Interviewer: The target is ribosomal RNA large subunit methyltransferase H from Ureaplasma parvum serovar 3: MMIKIISVGKLKQKAFVDLINDYLKRINHYLKCQEIVVSDEPEPVQISNKSLEQIKSKEASKIFKNINQNDFVIALIIESNIISSETLAKKIQQWLNTFSHDICFIIGGSNGLHESIYERANYHLSMSKMTFAHGLAKVMLCEQIYRALSILNNGKYHK

The starting design is a 65-residue minibinder: SRRSRRMTSEELARALREIIRRFWESGDREEFIEDFEEFVEEAEKSGAPKELREYLEEQLEALRQ

Predicted starting complex, target first:
Amino acid sequence: MMIKIISVGKLKQKAFVDLINDYLKRINHYLKCQEIVVSDEPEPVQISNKSLEQIKSKEASKIFKNINQNDFVIALIIESNIISSETLAKKIQQWLNTFSHDICFIIGGSNGLHESIYERANYHLSMSKMTFAHGLAKVMLCEQIYRALSILNNGKYHK
Amino acid sequence: SRRSRRMTSEELARALREIIRRFWESGDREEFIEDFEEFVEEAEKSGAPKELREYLEEQLEALRQ
């Protein structure tokens, strides 16, 4: 059993990559964690609801190739129902204790996630009402996963 | 100081991590946005590549929403 962090689009900025890798190392101290990056689709010359749907659908297809049928899937959303880091830690512990399959956190590209990802997800995670662009959103997710694992293991990071 | 004008990619990553850590400890959104604005300014003063500068501005604009 492991945590998979599946994201759309490669980050090119070394400072963000280094920070994410630092959090991934910290997470791997507690639990096996793999980052999986699927390629984003090119932005269309003319942006429309139809072209965005097609982009998200193609990106979703790539995401699904990395998800096994019995994996527990968590889609990152921006909603008013925000949970605390302590609550996230309790949920991760419950998922690890209840399921023998991988836990997959899904974070979308710049255009968001296709509806099919939300329909597949077992849980919709909202971490903040603060809107984050893709790069910060990924850093924030990695930080929150590390923080939750630190809480579960009586680490000092959270406090 | 010359130290802040010479931030490497690794130093930028560490600075960002501390800003994020403080945010989740305090919950102070306005303080985080101010810290991130200063971080973006310091990256620019340190001669950060155009790609990185534009990317940081995108992150900052998202924060201001």

Where do they meet?

Designer: Every structure and outcome here is computed, and none is measured. The binder's first helix lies against target helices bearing F16, L19, V139 and M140. Its second and third helices meet target L136 and the loop from M130 to A133. Charged target residues, including D22 and E143, accompany this hydrophobic surface.

Interviewer: Do F to W at position 36 and L to R at position 63 together improve the binder's affinity?

Designer: No, predicted affinity drops. Binder F36 and L63 both touch target L136, and L63 also meets M130 and F132. The mutant can't be placed reliably, so its contacts are unknown. Either extra bulk or charge may disturb this hydrophobic patch.

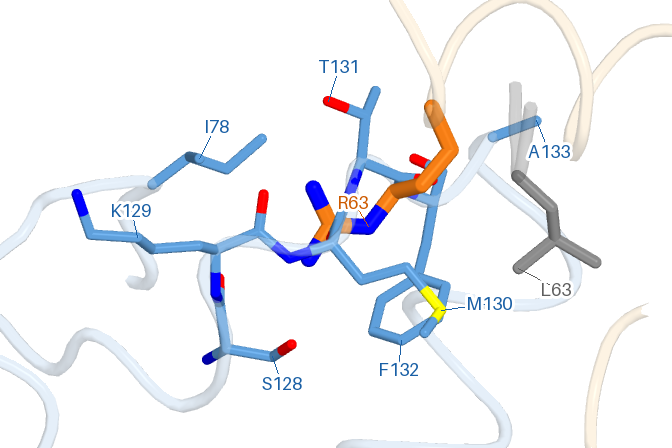
L to R at position 63, overlaid on the earlier pose near target M130 and F132, with the old side chain gray, the new orange and target residues blue. In every panel, a dashed line is a polar contact in that particular model; the description keeps to bonds found in a majority of the models.

Interviewer: Would you expect F to Y at position 36 to help the binder engage?

Designer: No, it should hinder engagement. The phenylalanine rests against target L136, and adding just a hydroxyl leaves the binding mode uncertain. Both replacements are larger and more polar, suggesting that a plain phenyl ring fits better.

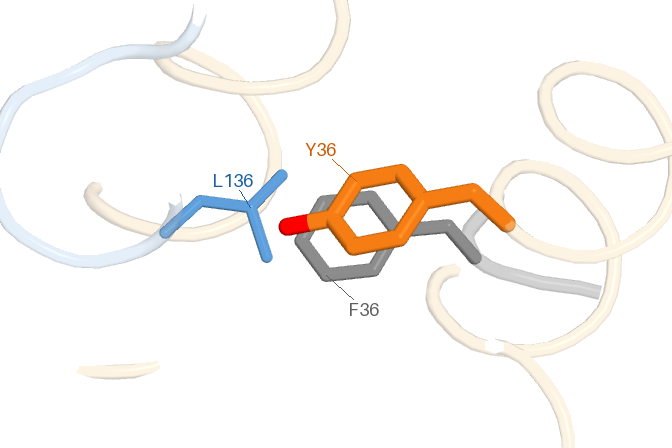
F to Y at position 36, beside target L136.

Interviewer: Tell me if R to K at position 17, with A to N at position 62, compromises binding.

Designer: Yes, predicted binding is compromised. Binder R17 forms a salt bridge with target D22 and lies along L19 and Y23, while binder A62 meets T131 and A133. Lysine keeps the charge, but no dependable complex emerges, and either change could be responsible.

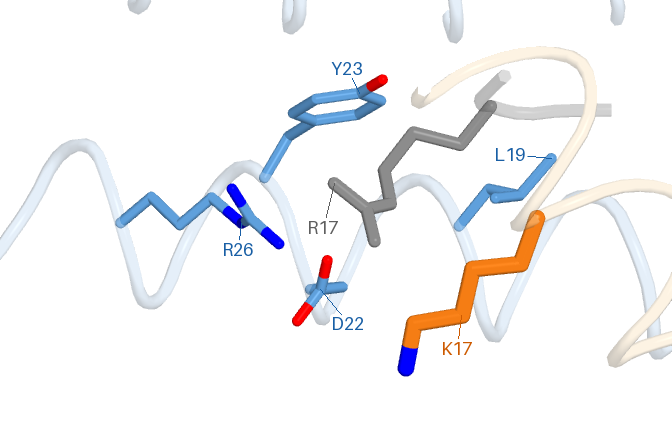
R to K at position 17, near target L19, D22, Y23 and R26.

Interviewer: Does Q to R at position 59 improve or worsen binding?

Designer: It's predicted to worsen it. Binder Q59, on the third helix, sits among target F16, A133 and L136 and hydrogen bonds to the L136 backbone. A longer, charged side chain may not fit there, though the mutant's placement is unresolved.

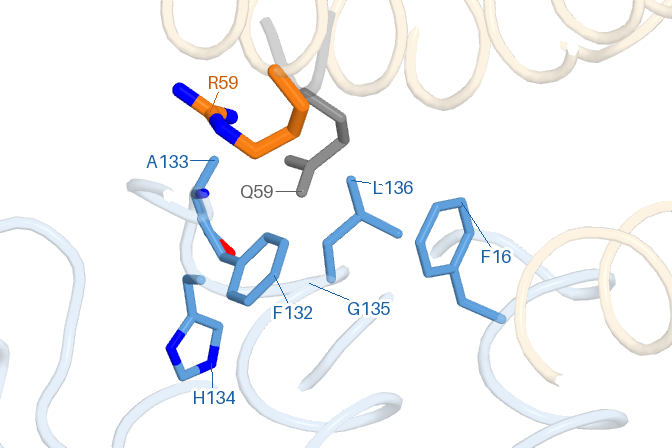
Q to R at position 59, overlaid on the earlier pose near target F16, A133 and L136.

Interviewer: Would F to I at position 32, with Q to N at position 59, make a stronger or weaker candidate?

Designer: Weaker, by prediction. Binder F32 extends from the second helix to target M130 and M140. Both changes shorten a contacting side chain, so lost reach is plausible, but there's no trustworthy structure to confirm it.

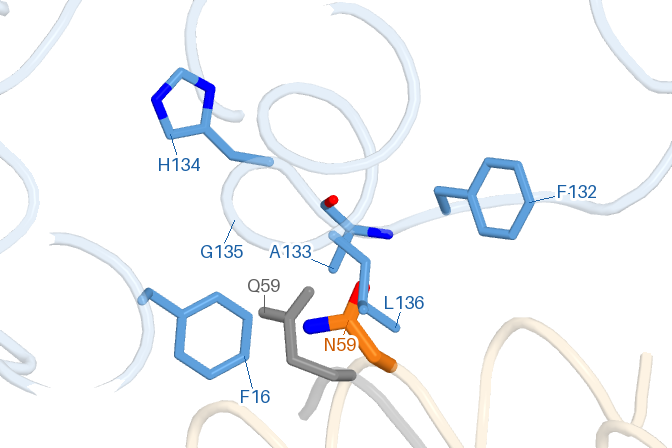
Q to N at position 59, overlaid on the earlier pose near target F16, A133 and L136.

Interviewer: Does F to M at position 23 improve affinity?

Designer: No, computed affinity drops. Binder F23, on the first helix, leans against target M130, and the mutant has no clear docking arrangement. Methionine is hydrophobic too, so the ring's shape or rigidity may matter.

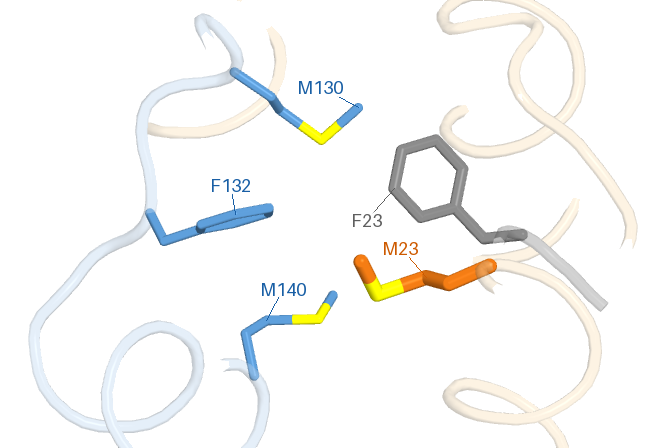
F to M at position 23, overlaid on the earlier pose near target M130, F132 and M140.

Interviewer: Would S to W at position 9, with E to F at position 58, help engagement?

Designer: No, the pair should hinder it. Binder S9 touches target K14 and hydrogen bonds to the A15 backbone, while binder E58 only grazes A133. The serine hydroxyl goes and two large rings arrive, but the new geometry is too uncertain to assign a cause.

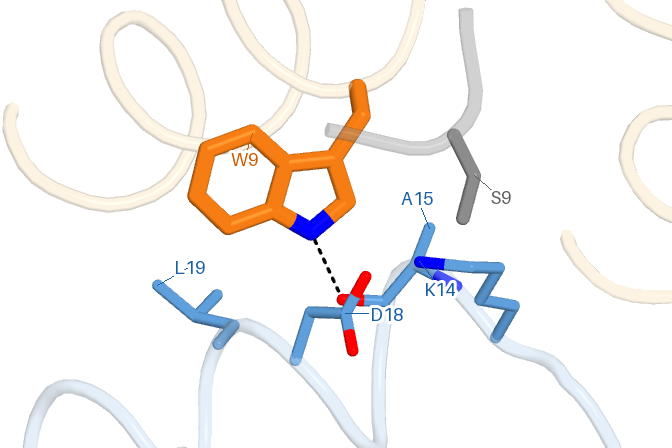
S to W at position 9, near target K14, A15 and D18.

Interviewer: Tell me if A to M at position 13 compromises binding.

Designer: Yes, modelled binding suffers. Binder A13 sits against target D18 and L19. Methionine may crowd the spot where these helices meet, although its contacts can't be established.

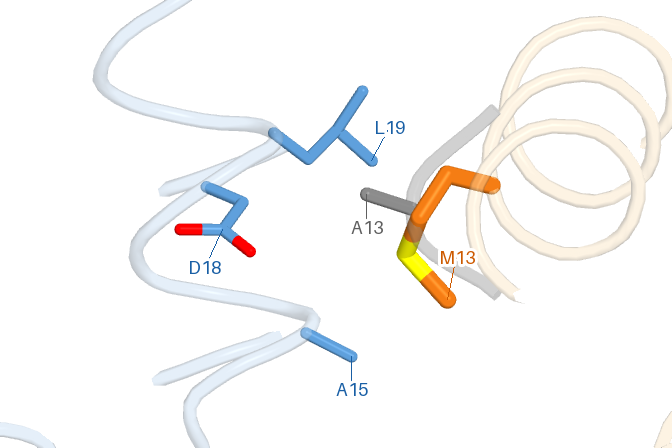
A to M at position 13, near target A15, D18 and L19.

Interviewer: Do E to N at position 25 and L to F at position 63 improve or worsen binding?

Designer: They're expected to worsen it. Binder E25 just brushes target Y157, whereas L63 nestles among target M130, F132 and L136. A rigid ring might fit poorly there, but the complex is uncertain and neither change is isolated. The starting design is still the best design so far.

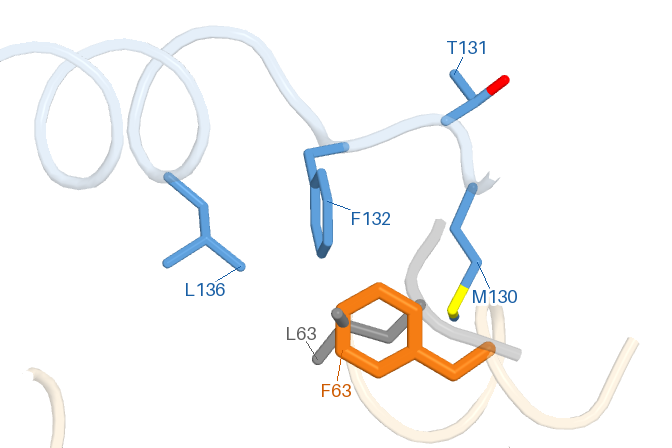
L to F at position 63, near target M130, F132 and L136.

Interviewer: Would W to F at position 24 make a stronger or weaker candidate?

Designer: Much stronger, the prediction says. On the first helix, W24 contacts target M140, E143 and Q144, with a hydrogen bond to E143. F24 gives up E143, keeps M140 and Q144, and reaches R147. Binder Y55 also loses target G135. I infer that the smaller ring seats well enough to outweigh the lost hydrogen bond. This change carries forward.

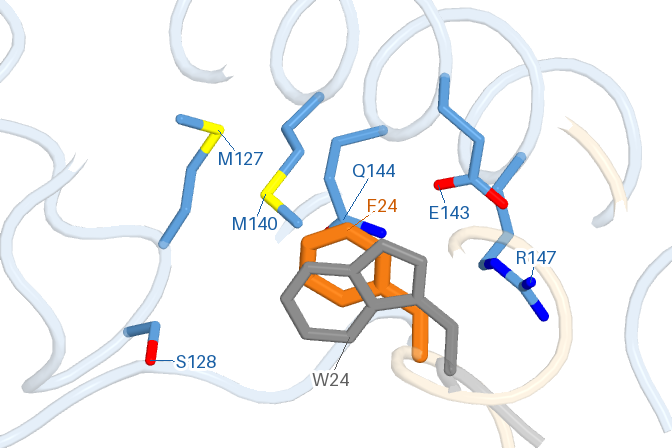
W to F at position 24, among target M140, E143, Q144 and R147.

Interviewer: Do I to R at position 20 and R to I at position 21 improve that design's affinity?

Designer: No, predicted affinity drops sharply. Binder I20 meets target V139, M140 and E143, while binder R21 touches Y157 and has a backbone hydrogen bond with R147. The mutant finds no convincing placement. Burying a charge at position 20 could be costly, though the other change may contribute.

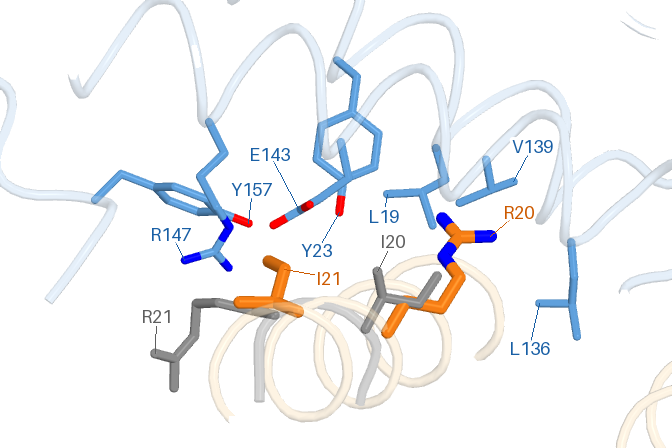
I to R at position 20 and R to I at position 21, overlaid on the earlier pose near target V139, E143, R147 and Y157.

Interviewer: Would you expect A to Q at position 62 to help engagement?

Designer: No, it should hinder it greatly. Alanine sits against target T131 and A133, but glutamine only skims T131. Binder F24 also loses target R147, and binder Q59 loses its hydrogen bond to the L136 backbone. Glutamine seems to unsettle the fit beyond its own position.

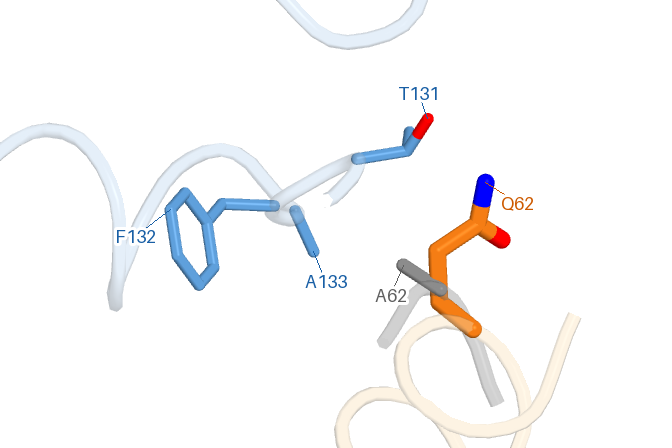
A to Q at position 62, beside target T131, F132 and A133.

Interviewer: Tell me if L to N at position 63 compromises binding.

Designer: Yes, severely, in the prediction. Asparagine keeps target M130 and F132 and hydrogen bonds to the T131 backbone, but loses L136. Binder F32, L52 and Y55 gain contacts, while Q59 loses its hydrogen bond and A62 loses target A133. Together with the arginine and phenylalanine mutants, this suggests that leucine's hydrophobic shape matters more than added contacts.

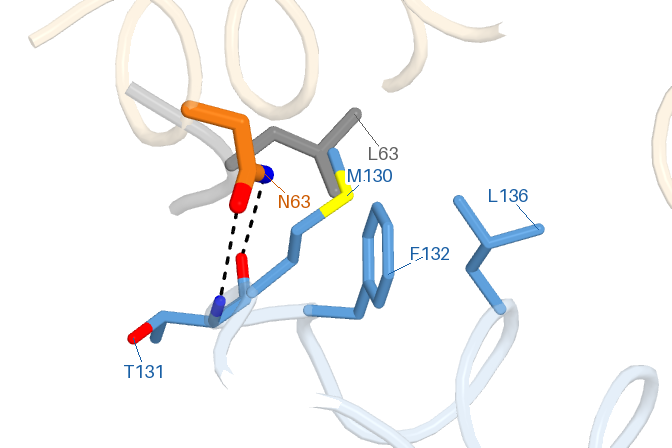
L to N at position 63, near target M130, T131, F132 and L136.

Interviewer: Do F to D at position 23 and F to H at position 32 improve or worsen binding?

Designer: They worsen predicted binding greatly. In the best design so far, both rings touch target M130 and M140, and F23 also reaches S128. The mutant's arrangement is unclear, but charged or polar groups probably make poor partners for those methionines.

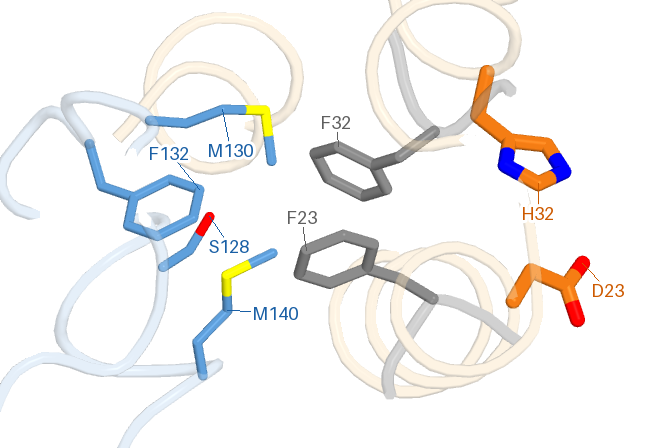
F to D at position 23 and F to H at position 32, overlaid on the earlier pose near target M130 and M140.

Interviewer: Would R to E at position 21, with Y to A at position 55, make a stronger or weaker candidate?

Designer: Stronger, as modelled. E21 retains the contacts with target R147 and Y157 and adds hydrogen bonds to Y23 and Y157, despite the nearby negative charge of target E143. Binder A55 still touches target Q13 and F16. Binder L16 and I20 gain target L136, and F32 gains F132, while binder F23 loses M140, A62 loses A133 and Q59 loses its hydrogen bond. A carboxylate suits tyrosine hydroxyls, which may explain the gain, but neither change is isolated. Both carry forward.

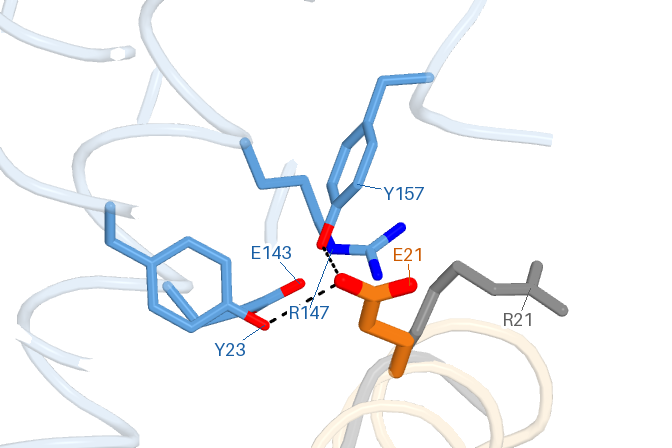
R to E at position 21, among target Y23, E143, R147 and Y157.

Interviewer: Do I to L at position 20 and L to V at position 52 improve affinity?

Designer: No, computed affinity falls steeply. Binder L20 keeps target L136 and M140 but loses V139 and E143. Binder V52 keeps target Q13 but loses A15 and F16. Binder E21, F23 and F32 shed contacts as well. Both changes stay hydrophobic, so shape and reach are the likely issue.

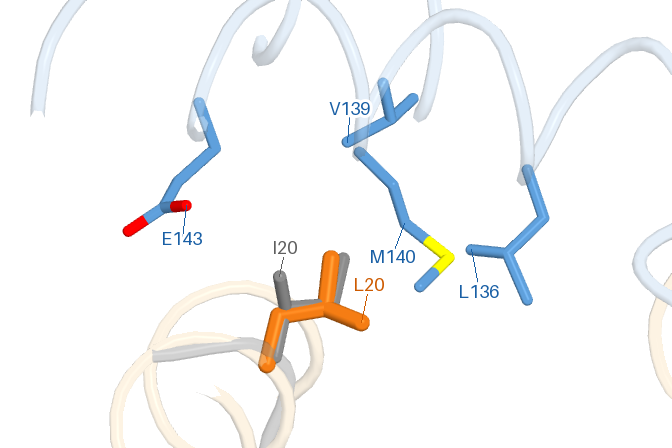
I to L at position 20, near target L136, V139, M140 and E143.

Interviewer: Would R to D at position 29, with A to K at position 62, help engagement?

Designer: Yes, they should help. On the second helix, D29 preserves the contact with target M130 and adds a salt bridge to K129. Binder K62 lies against target A133, whereas alanine only brushes T131, and binder L56 loses target F16. Pairing opposite charges plausibly helps, though either change could account for the gain. Both are kept.

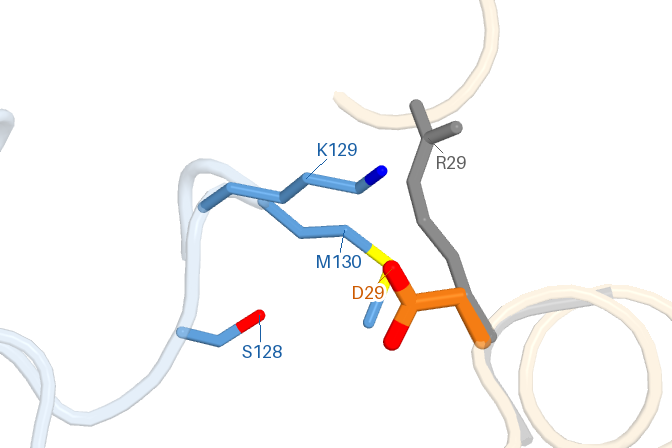
R to D at position 29, beside target S128, K129 and M130.

Interviewer: Which design is best overall?

Designer: The one carrying E21, F24, D29, A55 and K62, predicted to bind far better than the start and placed with confidence: SRRSRRMTSEELARALREIIERFFESGDDEEFIEDFEEFVEEAEKSGAPKELREALEEQLEKLRQ

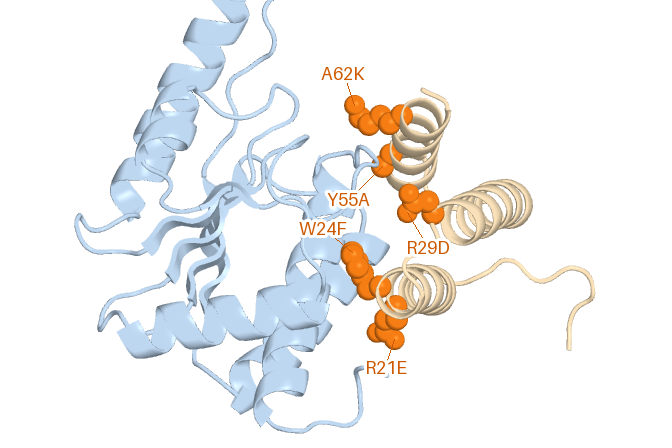
The whole final complex, with the target pale blue, the binder pale orange and side chains that differ from the start as orange spheres.

Interviewer: What does this target want from a binder?

Designer: The predictions favor closely fitted hydrophobic side chains over target M130, L136, V139 and M140: isoleucine at binder position 20, phenylalanines at 23, 24, 32 and 36, and leucine at 63. The clearest single gain is phenylalanine over tryptophan at 24. Binder L16 and L52 cover target F16, and alanine suits position 13.

Around that core, they favor glutamine at 59 for hydrogen bonding to the target backbone, at T131 and A133 in the final design. They also favor glutamate at 21 facing target Y23 and Y157, and aspartate at 29 facing K129, although each acid arrives with a companion change. Position 62 follows no simple size rule, since glutamine fares badly while lysine belongs to an improved pair.

The predictions argue against charged or polar groups in the hydrophobic patch, extra bulk at 13 or 36, and treating similar hydrophobic side chains as interchangeable.